Editing a nanobody against a Liquorilactobacillus DUF4828 protein

The target is a DUF4828 domain-containing protein from Liquorilactobacillus, possibly just one domain of it: MNISNRYIGKWNFKDDINGRVHILQITKTLNILIDNRELPGKIVHLDEKELLFLDTYGYHLRVDVSEDRPISLFDEADNQVYPVTRCENLGKTEVTKGK

The starting nanobody, numbered sequentially rather than by an antibody scheme, is: EVQLVESGGGLVQPGGSLRLSCAASGRISSNGTMGWYRQAPGKGRELVAGIILIVGNTGYADSVKGRFTISRDNAKNTLYLQMNSLRPEDTAVYYCAFRPAVNISTNPEAYDYWGQGTLVTVSS

Structure prediction before any mutation:
């Protein structure tokens, strides 16, 4: 059973200050991108419930899972927890049809 | 401590095949990543292929996709690189590397342990 599959993909989250939408991407090689920019660092823990990333400045990011899907991103540098939702092209397609 | 010893390099004609081996000894954690890097003369080390040990996910440089295959024999604690359809630009010293992290890095400075290298020469 490949536990990494639940993490691989793209997820939206909003910052607290401006409400801007950011994209969290986790690749098949388990590298992390925020807004298409790869974060330097390493995955130090991976299981069915969490992925823990340590950046080169010593801060952690933690992706938490419920029911086999990511639900939140904890950013230690900000001391904030961000709810995450999967990025989908389906909404774009459905909006086009619904015009 | 981790020790890595590469073998299987040599001289081969374009279009040929080679299989590299990396014998690992010491404490290879399942929470680690192993990979093959190569260094051509006058160039820096570049990632060729990597494998995340706990989940088996692999990654390849675009220049070798479809031609090279990374694999591991856990029983023998050995990492392999099968190289097919070799080209002159594949000529390099090939290195086996290990890091105690669950992601494949393209940055050679992210790897803690390296083998001595094995030379692959692809020439007519």
């Amino acid at each position: 059973m490949n536990i990494s599959n639940r993490y691989i993909g793209k997820w939206n989250f909003k910052d607290d200050i401006n409400g801007r939408v950011h994209i969290l991407q986790i690749t098949k090689t388990l590298n992390i991108l925020i807004d298409n920019r790869e974060l330097p660092g390493k995955i130090v823990h991976l299981d069915e419930k969490e992925l823990l990333f340590l950046d080169t400045y010593g801060y952690h990011l933690r992706v938490d899972v419920s029911e086999d899907r990511p639900i939140s991103l904890f950013d230690e540098a900000d001391n904030q927890v961000y709810p995450v939702t999967r990025c989908e092209n389906l909404g774009k397609t459905e909006v086009t049809k619904g015009k | 401590e981790v020790q890595l010893v590469e073998s299987g390099g040599g001289l081969v004609q374009p279009g040929g095949s080679l299989r590299l081996s990396c014998a690992a000894s010491g404490r290879i954690s399942s929470n680690g990543t192993m990979g093959w890097y190569r260094q051509a003369p006058g160039k820096g080390r570049e990632l060729v292929a990597g494998i995340i040990l706990i989940v088996g996910n692999t990654g390849y440089a675009d220049s070798v996709k479809g031609r090279f295959t990374i694999s591991r024999d856990n029983a023998k604690n050995t990492l392999y690189l099968q190289m097919n359809s070799l080209r002159p630009e594949d000529t390099a010293v090939y290195y086996c590397a290990f890091r105690p992290a669950v992601n494949i890095s393209t940055n050679p400075e992210a790897y803690d342990y390296w083998g001595q290298g094995t030379l692959v020469t692809v020439s007519s």

All structures and changes in binding below come from computation, not from measurement.

Trial 1 makes the edit I54L in the binder's CDR2 loop, where I54 has no steady contact with the target. Might the variant be expected to bind more poorly?

Prediction: No, it should bind better. L54 packs against target L46, a strand residue. Leucine branches farther from the backbone than isoleucine, which probably lets it reach this hydrophobic partner. The variant becomes the parent, the best design so far and the base for further edits.

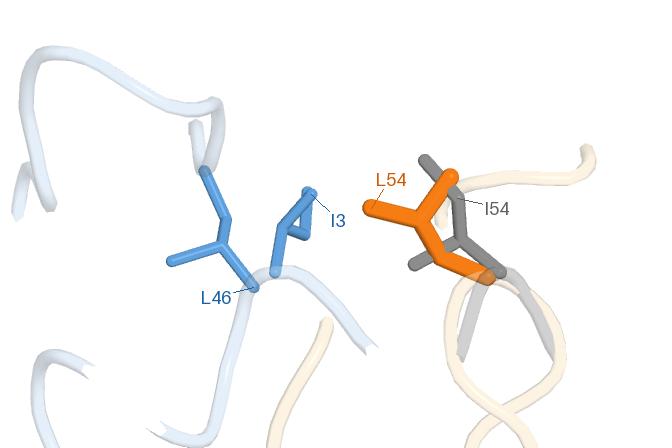
I54L near target I3 and L46, with the old side chain gray, the new one orange and target residues blue. In every panel, a dashed line is a polar contact in that particular model; the text goes by what most predictions agree on, which may be fewer bonds.

Trial 2 tries V102I in CDR3. Binder V102 forms a backbone-to-backbone hydrogen bond with target I43 and packs against target I43 and L46. Does the variant hold onto the target as well as before?

Prediction: No, it should hold on far less well. No reliable bound arrangement emerges, so there are no contacts to explain why one extra carbon costs so much. The parent stays.

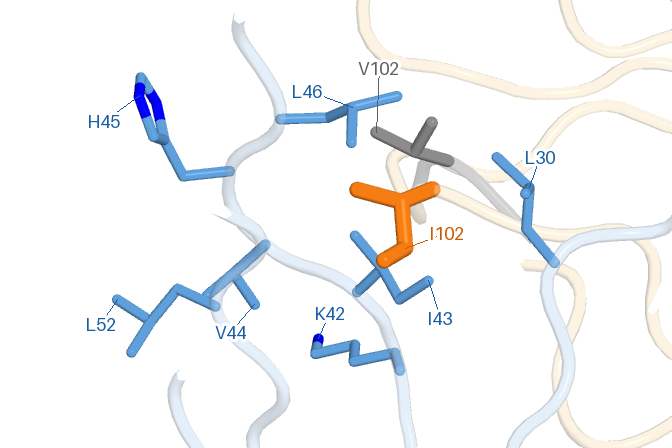
V102I laid onto the parent's pose, near target K42, I43, H45 and L46.

Trial 3 is N103W, also in CDR3. Binder N103 lies against target L30, K42 and I43, and hydrogen bonds to target N31 and the backbones of G41 and I43. Does N103W favour or disfavour binding?

Prediction: It strongly disfavours binding, and the variant cannot be placed with confidence. A large indole probably cannot fit where the small amide links two target strands. The edit is dropped.

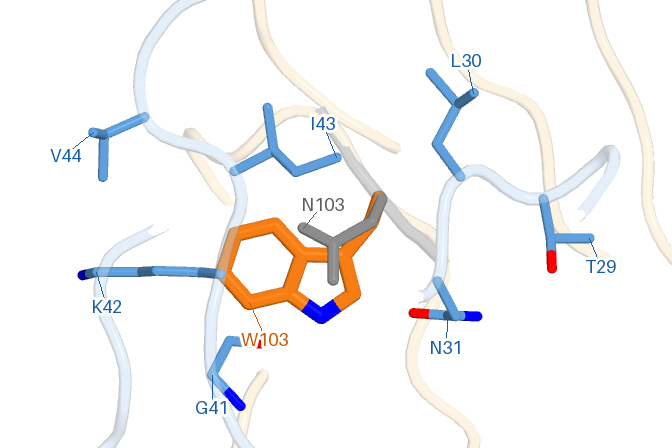
N103W overlaid on the parent's pose, among target L30, N31, G41, K42 and I43.

Trial 4 makes P100D at a CDR3 proline with no consistent target contact. Would this be a gain or a loss for binding?

Prediction: A gain. D100 only grazes target K42, too little to explain the result. Its negative charge may complement that lysine, or removing proline may let the loop settle differently. The parent now carries I54L and P100D.

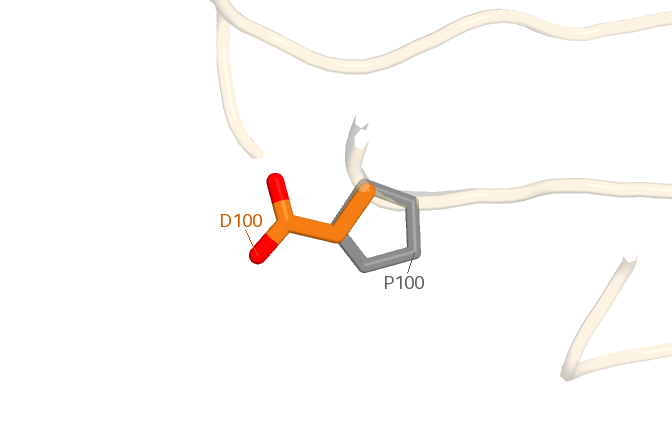
P100D, with no target residue close enough to be drawn.

Trial 5 tests N57D in CDR2. Binder N57 hydrogen bonds to target N2 and S4 and to the backbone of target K28. Does the substitution tend to improve or spoil binding?

Prediction: It tends to spoil it badly. D57 keeps the bonds to N2 and S4 but loses the one to K28, and binder V55 comes away from target I3. Aspartate lacks asparagine's hydrogen bond donor, which the K28 backbone probably needs. The parent is unchanged.

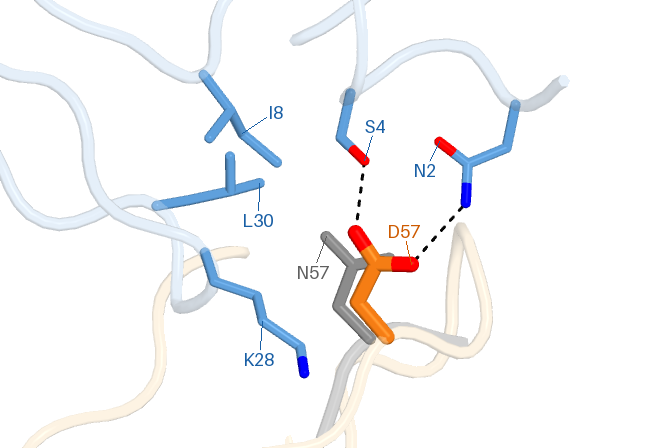
N57D beside target N2, S4 and K28.

Trial 6 makes V55Q in CDR2, where the valine rests on target I3 and S4, both helical residues. Might this variant be expected to bind more poorly?

Prediction: Yes, much poorer binding is expected, with no dependable model of the complex. Glutamine is longer and more polar, and likely suits the surface around target I3 less well than compact valine. V55 stays.

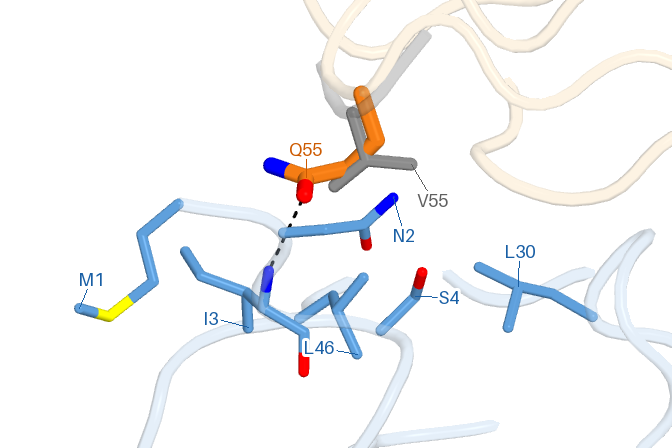
V55Q near target N2, I3 and S4.

Trial 7 is N103P, replacing the binder asparagine that bonds to target N31, G41 and I43. Does the variant still grip the target as well as the parent?

Prediction: No, its grip should be far weaker, and its position on the target is uncertain. Proline has no side-chain hydrogen bonding groups and also restricts the backbone, either of which could upset this loop. The edit is discarded.

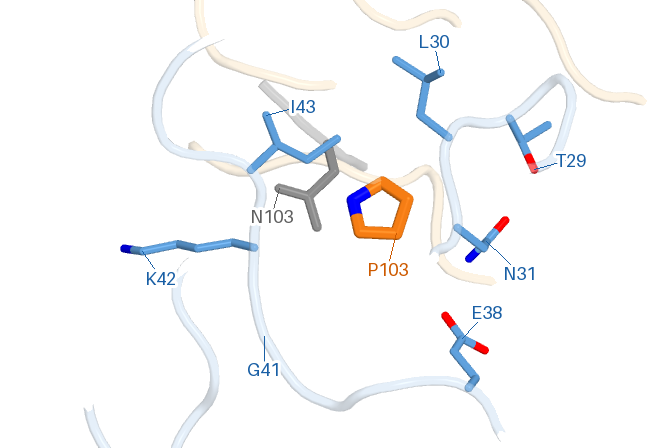
N103P with target L30, N31, G41, K42 and I43.

Trial 8 tries N103I. Besides its hydrogen bonds, binder N103 packs against target L30, K42 and I43. Would isoleucine here favour or disfavour binding?

Prediction: It heavily disfavours binding, again without a trustworthy pose. Isoleucine is close to asparagine in size, which suggests that hydrophobic packing cannot stand in for the amide's hydrogen bonds. The parent stays.

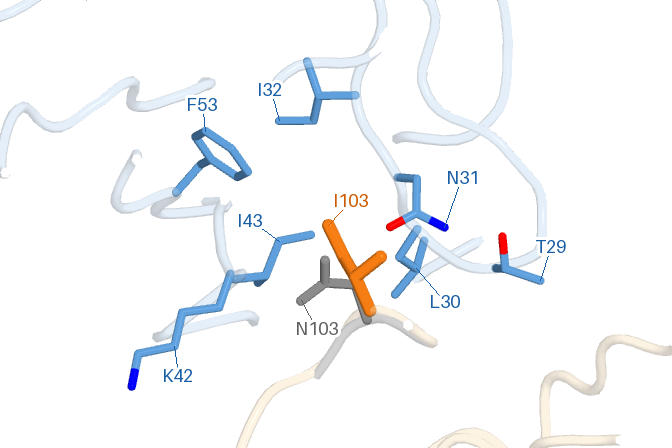
N103I superimposed on the parent's pose, near target L30, N31, K42 and I43.

Trial 9 makes A101F in CDR3, where the alanine's methyl group sits against target K42. Would A101F be a gain or a loss for binding?

Prediction: A large loss. No convincing complex is found. The loop probably runs too close to the target strand here to leave room for a phenyl ring. A101 is retained.

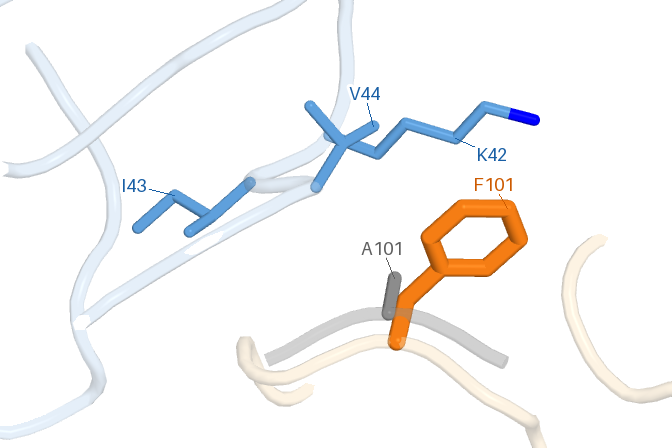
A101F next to target K42, I43 and V44.

Trial 10 tests I104F in CDR3. Binder I104 packs against target T29, a loop residue, and pairs with it backbone to backbone. Its backbone also bonds to target N31. Is the substitution likely to improve or spoil binding?

Prediction: It is likely to spoil it. F104 still touches T29 but loses both hydrogen bonds, and the bond to the target G41 backbone passes from binder N103 to binder R99. The ring seems to shift the loop out of alignment. The edit is not kept.

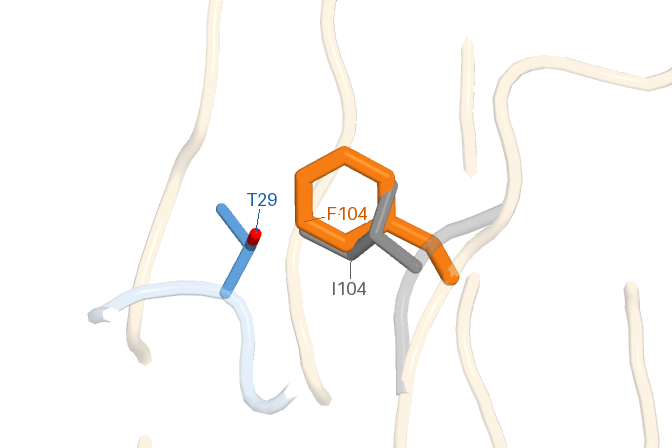
I104F beside target T29.

Trial 11 returns to V102I, now in the parent carrying both I54L and P100D. Binder V102 pairs its backbone with target I43 and packs against target I43 and L46. Might the variant be expected to bind more poorly?

Prediction: No, it should bind better. I102 keeps all those contacts and adds packing against target H45, a plausible source of the gain. The parent differs from that of trial 2 only by P100D, so aspartate may help the loop accommodate isoleucine, although the reversal could also reflect uncertainty in the predictions. V102I joins I54L and P100D in the parent.

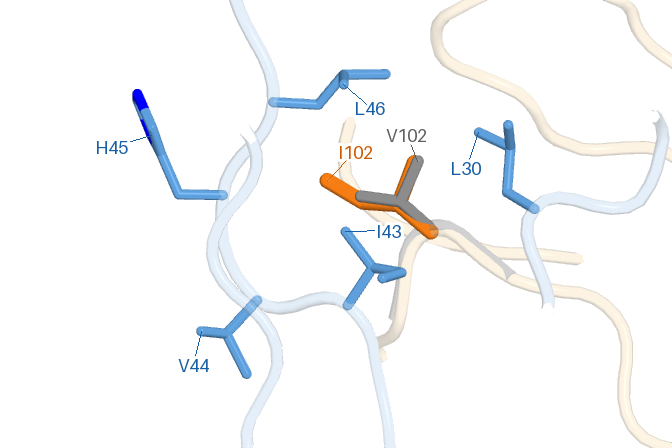
V102I against target I43, H45 and L46.

Trial 12 makes L54K, replacing the CDR2 leucine that leans on target L46. Does this variant hold onto the target as well as before?

Prediction: No, it should hold on much less well. K54 still packs against L46, so no lost contact accounts for the drop. Placing a charged group beside a hydrophobic patch may be the cost. L54 stays.

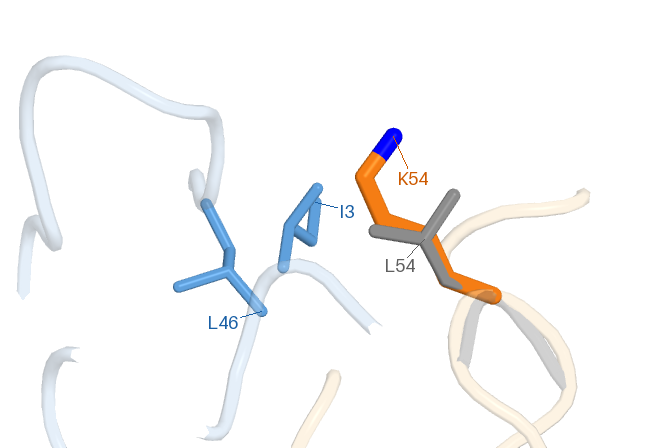
L54K near target I3 and L46.

Trial 13 repeats N57D in the parent that now includes V102I. Binder N57 bonds to target N2, S4 and the K28 backbone. Does the edit favour or disfavour binding in this setting?

Prediction: It disfavours binding, though less severely than in trial 5. D57 again keeps the bonds to N2 and S4 and loses the one to K28, while binder V55 loses its packing on both target I3 and S4. The missing donor appears to loosen the neighbouring part of CDR2 too. The parent is unchanged.

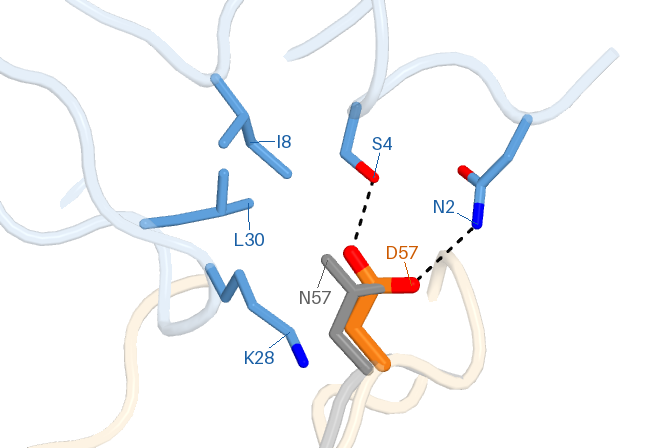
N57D in the updated parent, with target N2, S4 and K28.

Trial 14 is N103Y, at the binder asparagine that bridges target N31 and the backbones of G41 and I43. Would it be a gain or a loss for binding?

Prediction: A large loss, with no reliable placement on the target. Tyrosine can hydrogen bond, but its hydroxyl sits at the far end of a bulky ring. Together with tryptophan, proline and isoleucine, this suggests that the site needs both the size and the polar groups of asparagine. N103 stays.

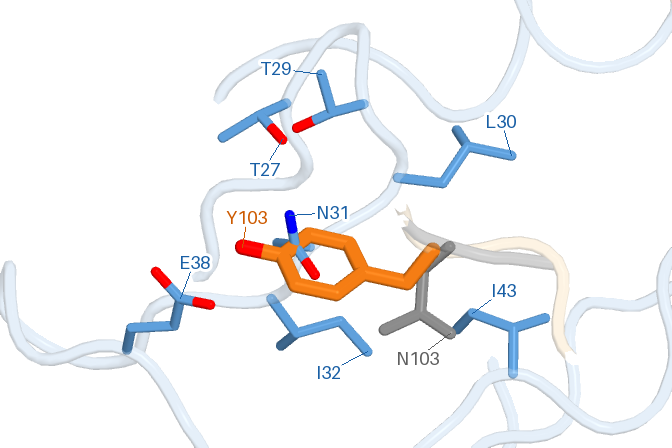
N103Y set onto the parent's pose, near target T29, L30, N31 and I43.

Trial 15 tries N57R, exchanging the short binder amide that bonds to target N2, S4 and K28 for a long, positive side chain. Does this tend to improve or spoil binding?

Prediction: It tends to spoil it severely. R57 keeps a bond to the K28 backbone, gains one to target N5 and packs against target I8, but gives up N2 and S4. A donor alone is apparently not enough, and the new contacts do not seem to compensate. The edit is dropped.

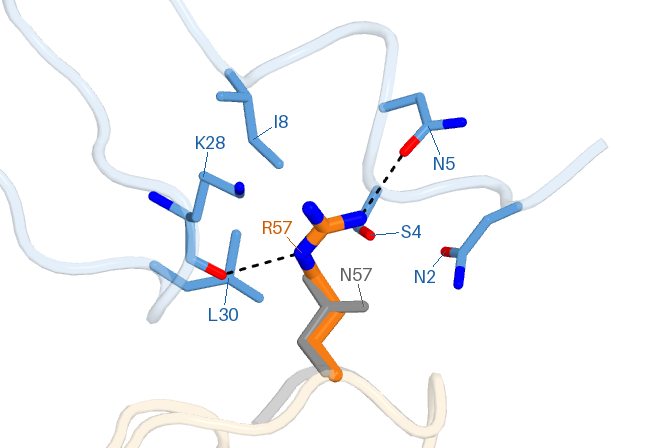
N57R among target N2, S4, N5, I8 and K28.

Trial 16 makes N57E, putting glutamate in place of that same binder link to target N2, S4 and K28. Might the variant be expected to bind more poorly?

Prediction: Yes, far poorer binding is expected. E57 bonds to N2 and rests against K28, but loses the hydrogen bonds to S4 and the K28 backbone. Of the residues tried here, only asparagine makes all three bonds, probably because it is short and can both donate and accept. The parent stays.

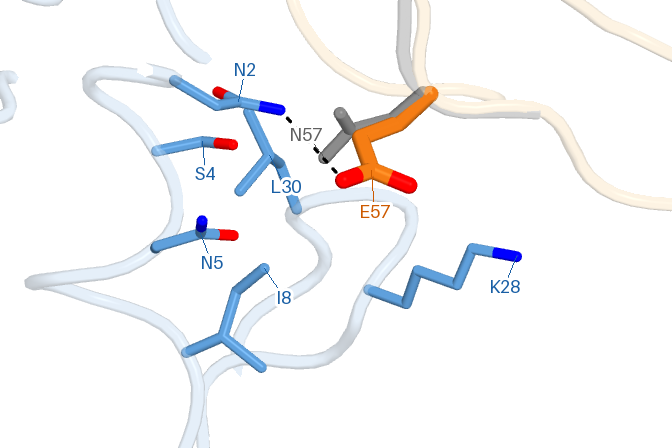
N57E near target N2, S4 and K28.

Trial 17 tests R99Q in CDR3, where the arginine only brushes target G41 and K42. Does the variant hold onto the target as well as before?

Prediction: Yes, about as well. Q99 makes no lasting target contact, and binder N103 loses its bond to the target G41 backbone. Both the arginine's light touch and that single bond appear dispensable here. With no clear gain, the parent keeps R99.

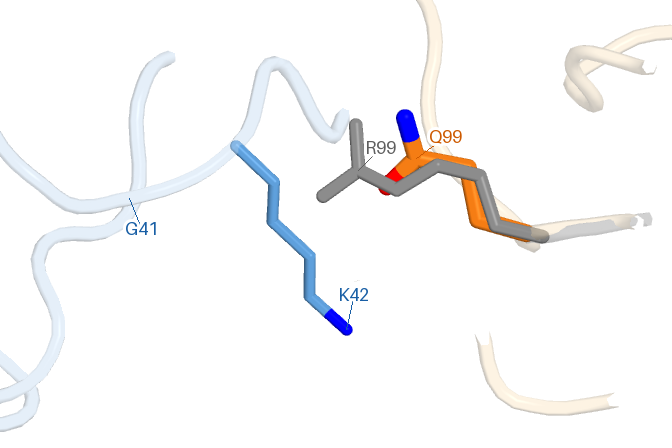
R99Q beside target G41 and K42.

Trial 18 is I104Q. Binder I104 packs on target T29 and uses its backbone to bond to target T29 and N31. Does the edit favour or disfavour binding?

Prediction: It disfavours binding. Q104 keeps both T29 contacts but loses the bond to N31. Binder N103 also loses its bond to target N31, and binder I52 leaves target L30, while binder R99 gains a bond to the target G41 backbone. Since phenylalanine also broke a link to N31, isoleucine's branched shape may be what positions this stretch. I104 stays.

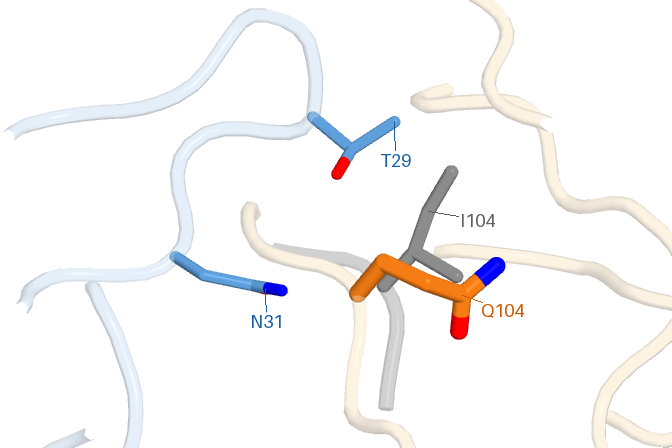
I104Q with target T29 and N31.

Trial 19 makes L54W at the binder leucine that packs against target L46. Would tryptophan be a gain or a loss for binding?

Prediction: A large loss. W54 touches both target L46 and I3, but binder V55 loses its own contact with I3. The ring may be crowding out its neighbour, so an extra contact at one position need not help the whole interface. The edit is discarded.

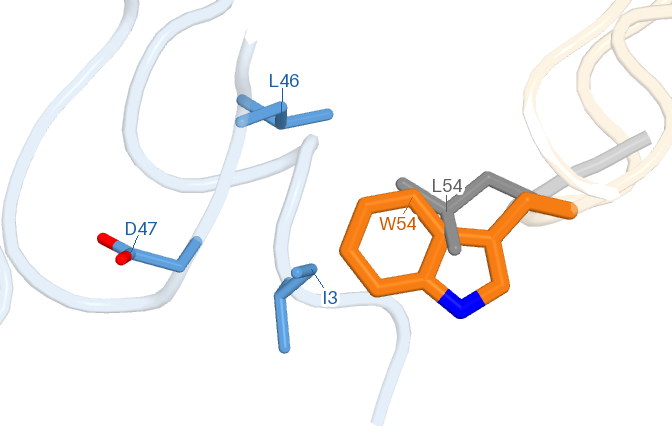
L54W near target I3, L46 and D47.

The best design overall carries I54L, P100D and V102I. It is predicted to bind far better than the starting nanobody, and its interface is modelled with confidence. Its sequence is: EVQLVESGGGLVQPGGSLRLSCAASGRISSNGTMGWYRQAPGKGRELVAGIILLVGNTGYADSVKGRFTISRDNAKNTLYLQMNSLRPEDTAVYYCAFRDAINISTNPEAYDYWGQGTLVTVSS

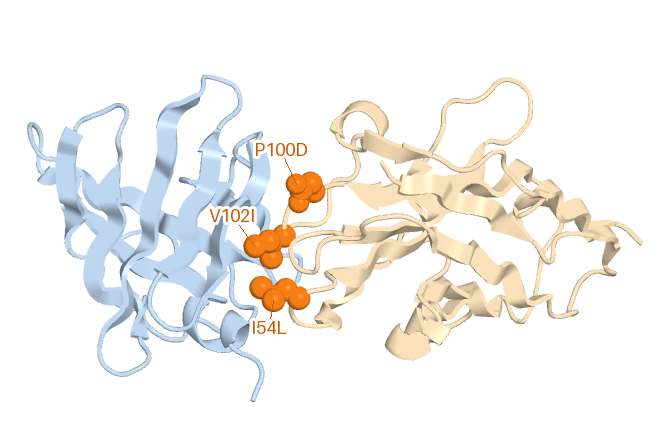
The final complex, with the target pale blue, the binder pale orange and the side chains that differ from the start as orange spheres.

On this target, the predictions favour a CDR3 that lies closely along the strand around target I43 and also reaches target T29 and N31. That calls for a small alanine at binder position 101 against target K42, and asparagine at 103 to bond to target N31 and the I43 backbone. Isoleucine at 104 supports the backbone bonds to target T29 and N31. Isoleucine at 102 covers target I43, H45 and L46, but is favoured only in the design that already has aspartate at 100. Binder position 99 accepts either arginine or glutamine.

In CDR2, the predictions favour modest aliphatic side chains: binder I52 on target T29 and L30, binder L54 on target L46, and binder V55 on target I3 and S4. Beside them, binder N57 supplies the short, neutral amide that joins target N2, S4 and K28.

The changes they argue against are aromatic rings at binder positions 54, 101, 103 and 104, charges at 54 and 57, glutamine at 55 or 104, and trading the hydrogen bonds of N103 for proline or isoleucine.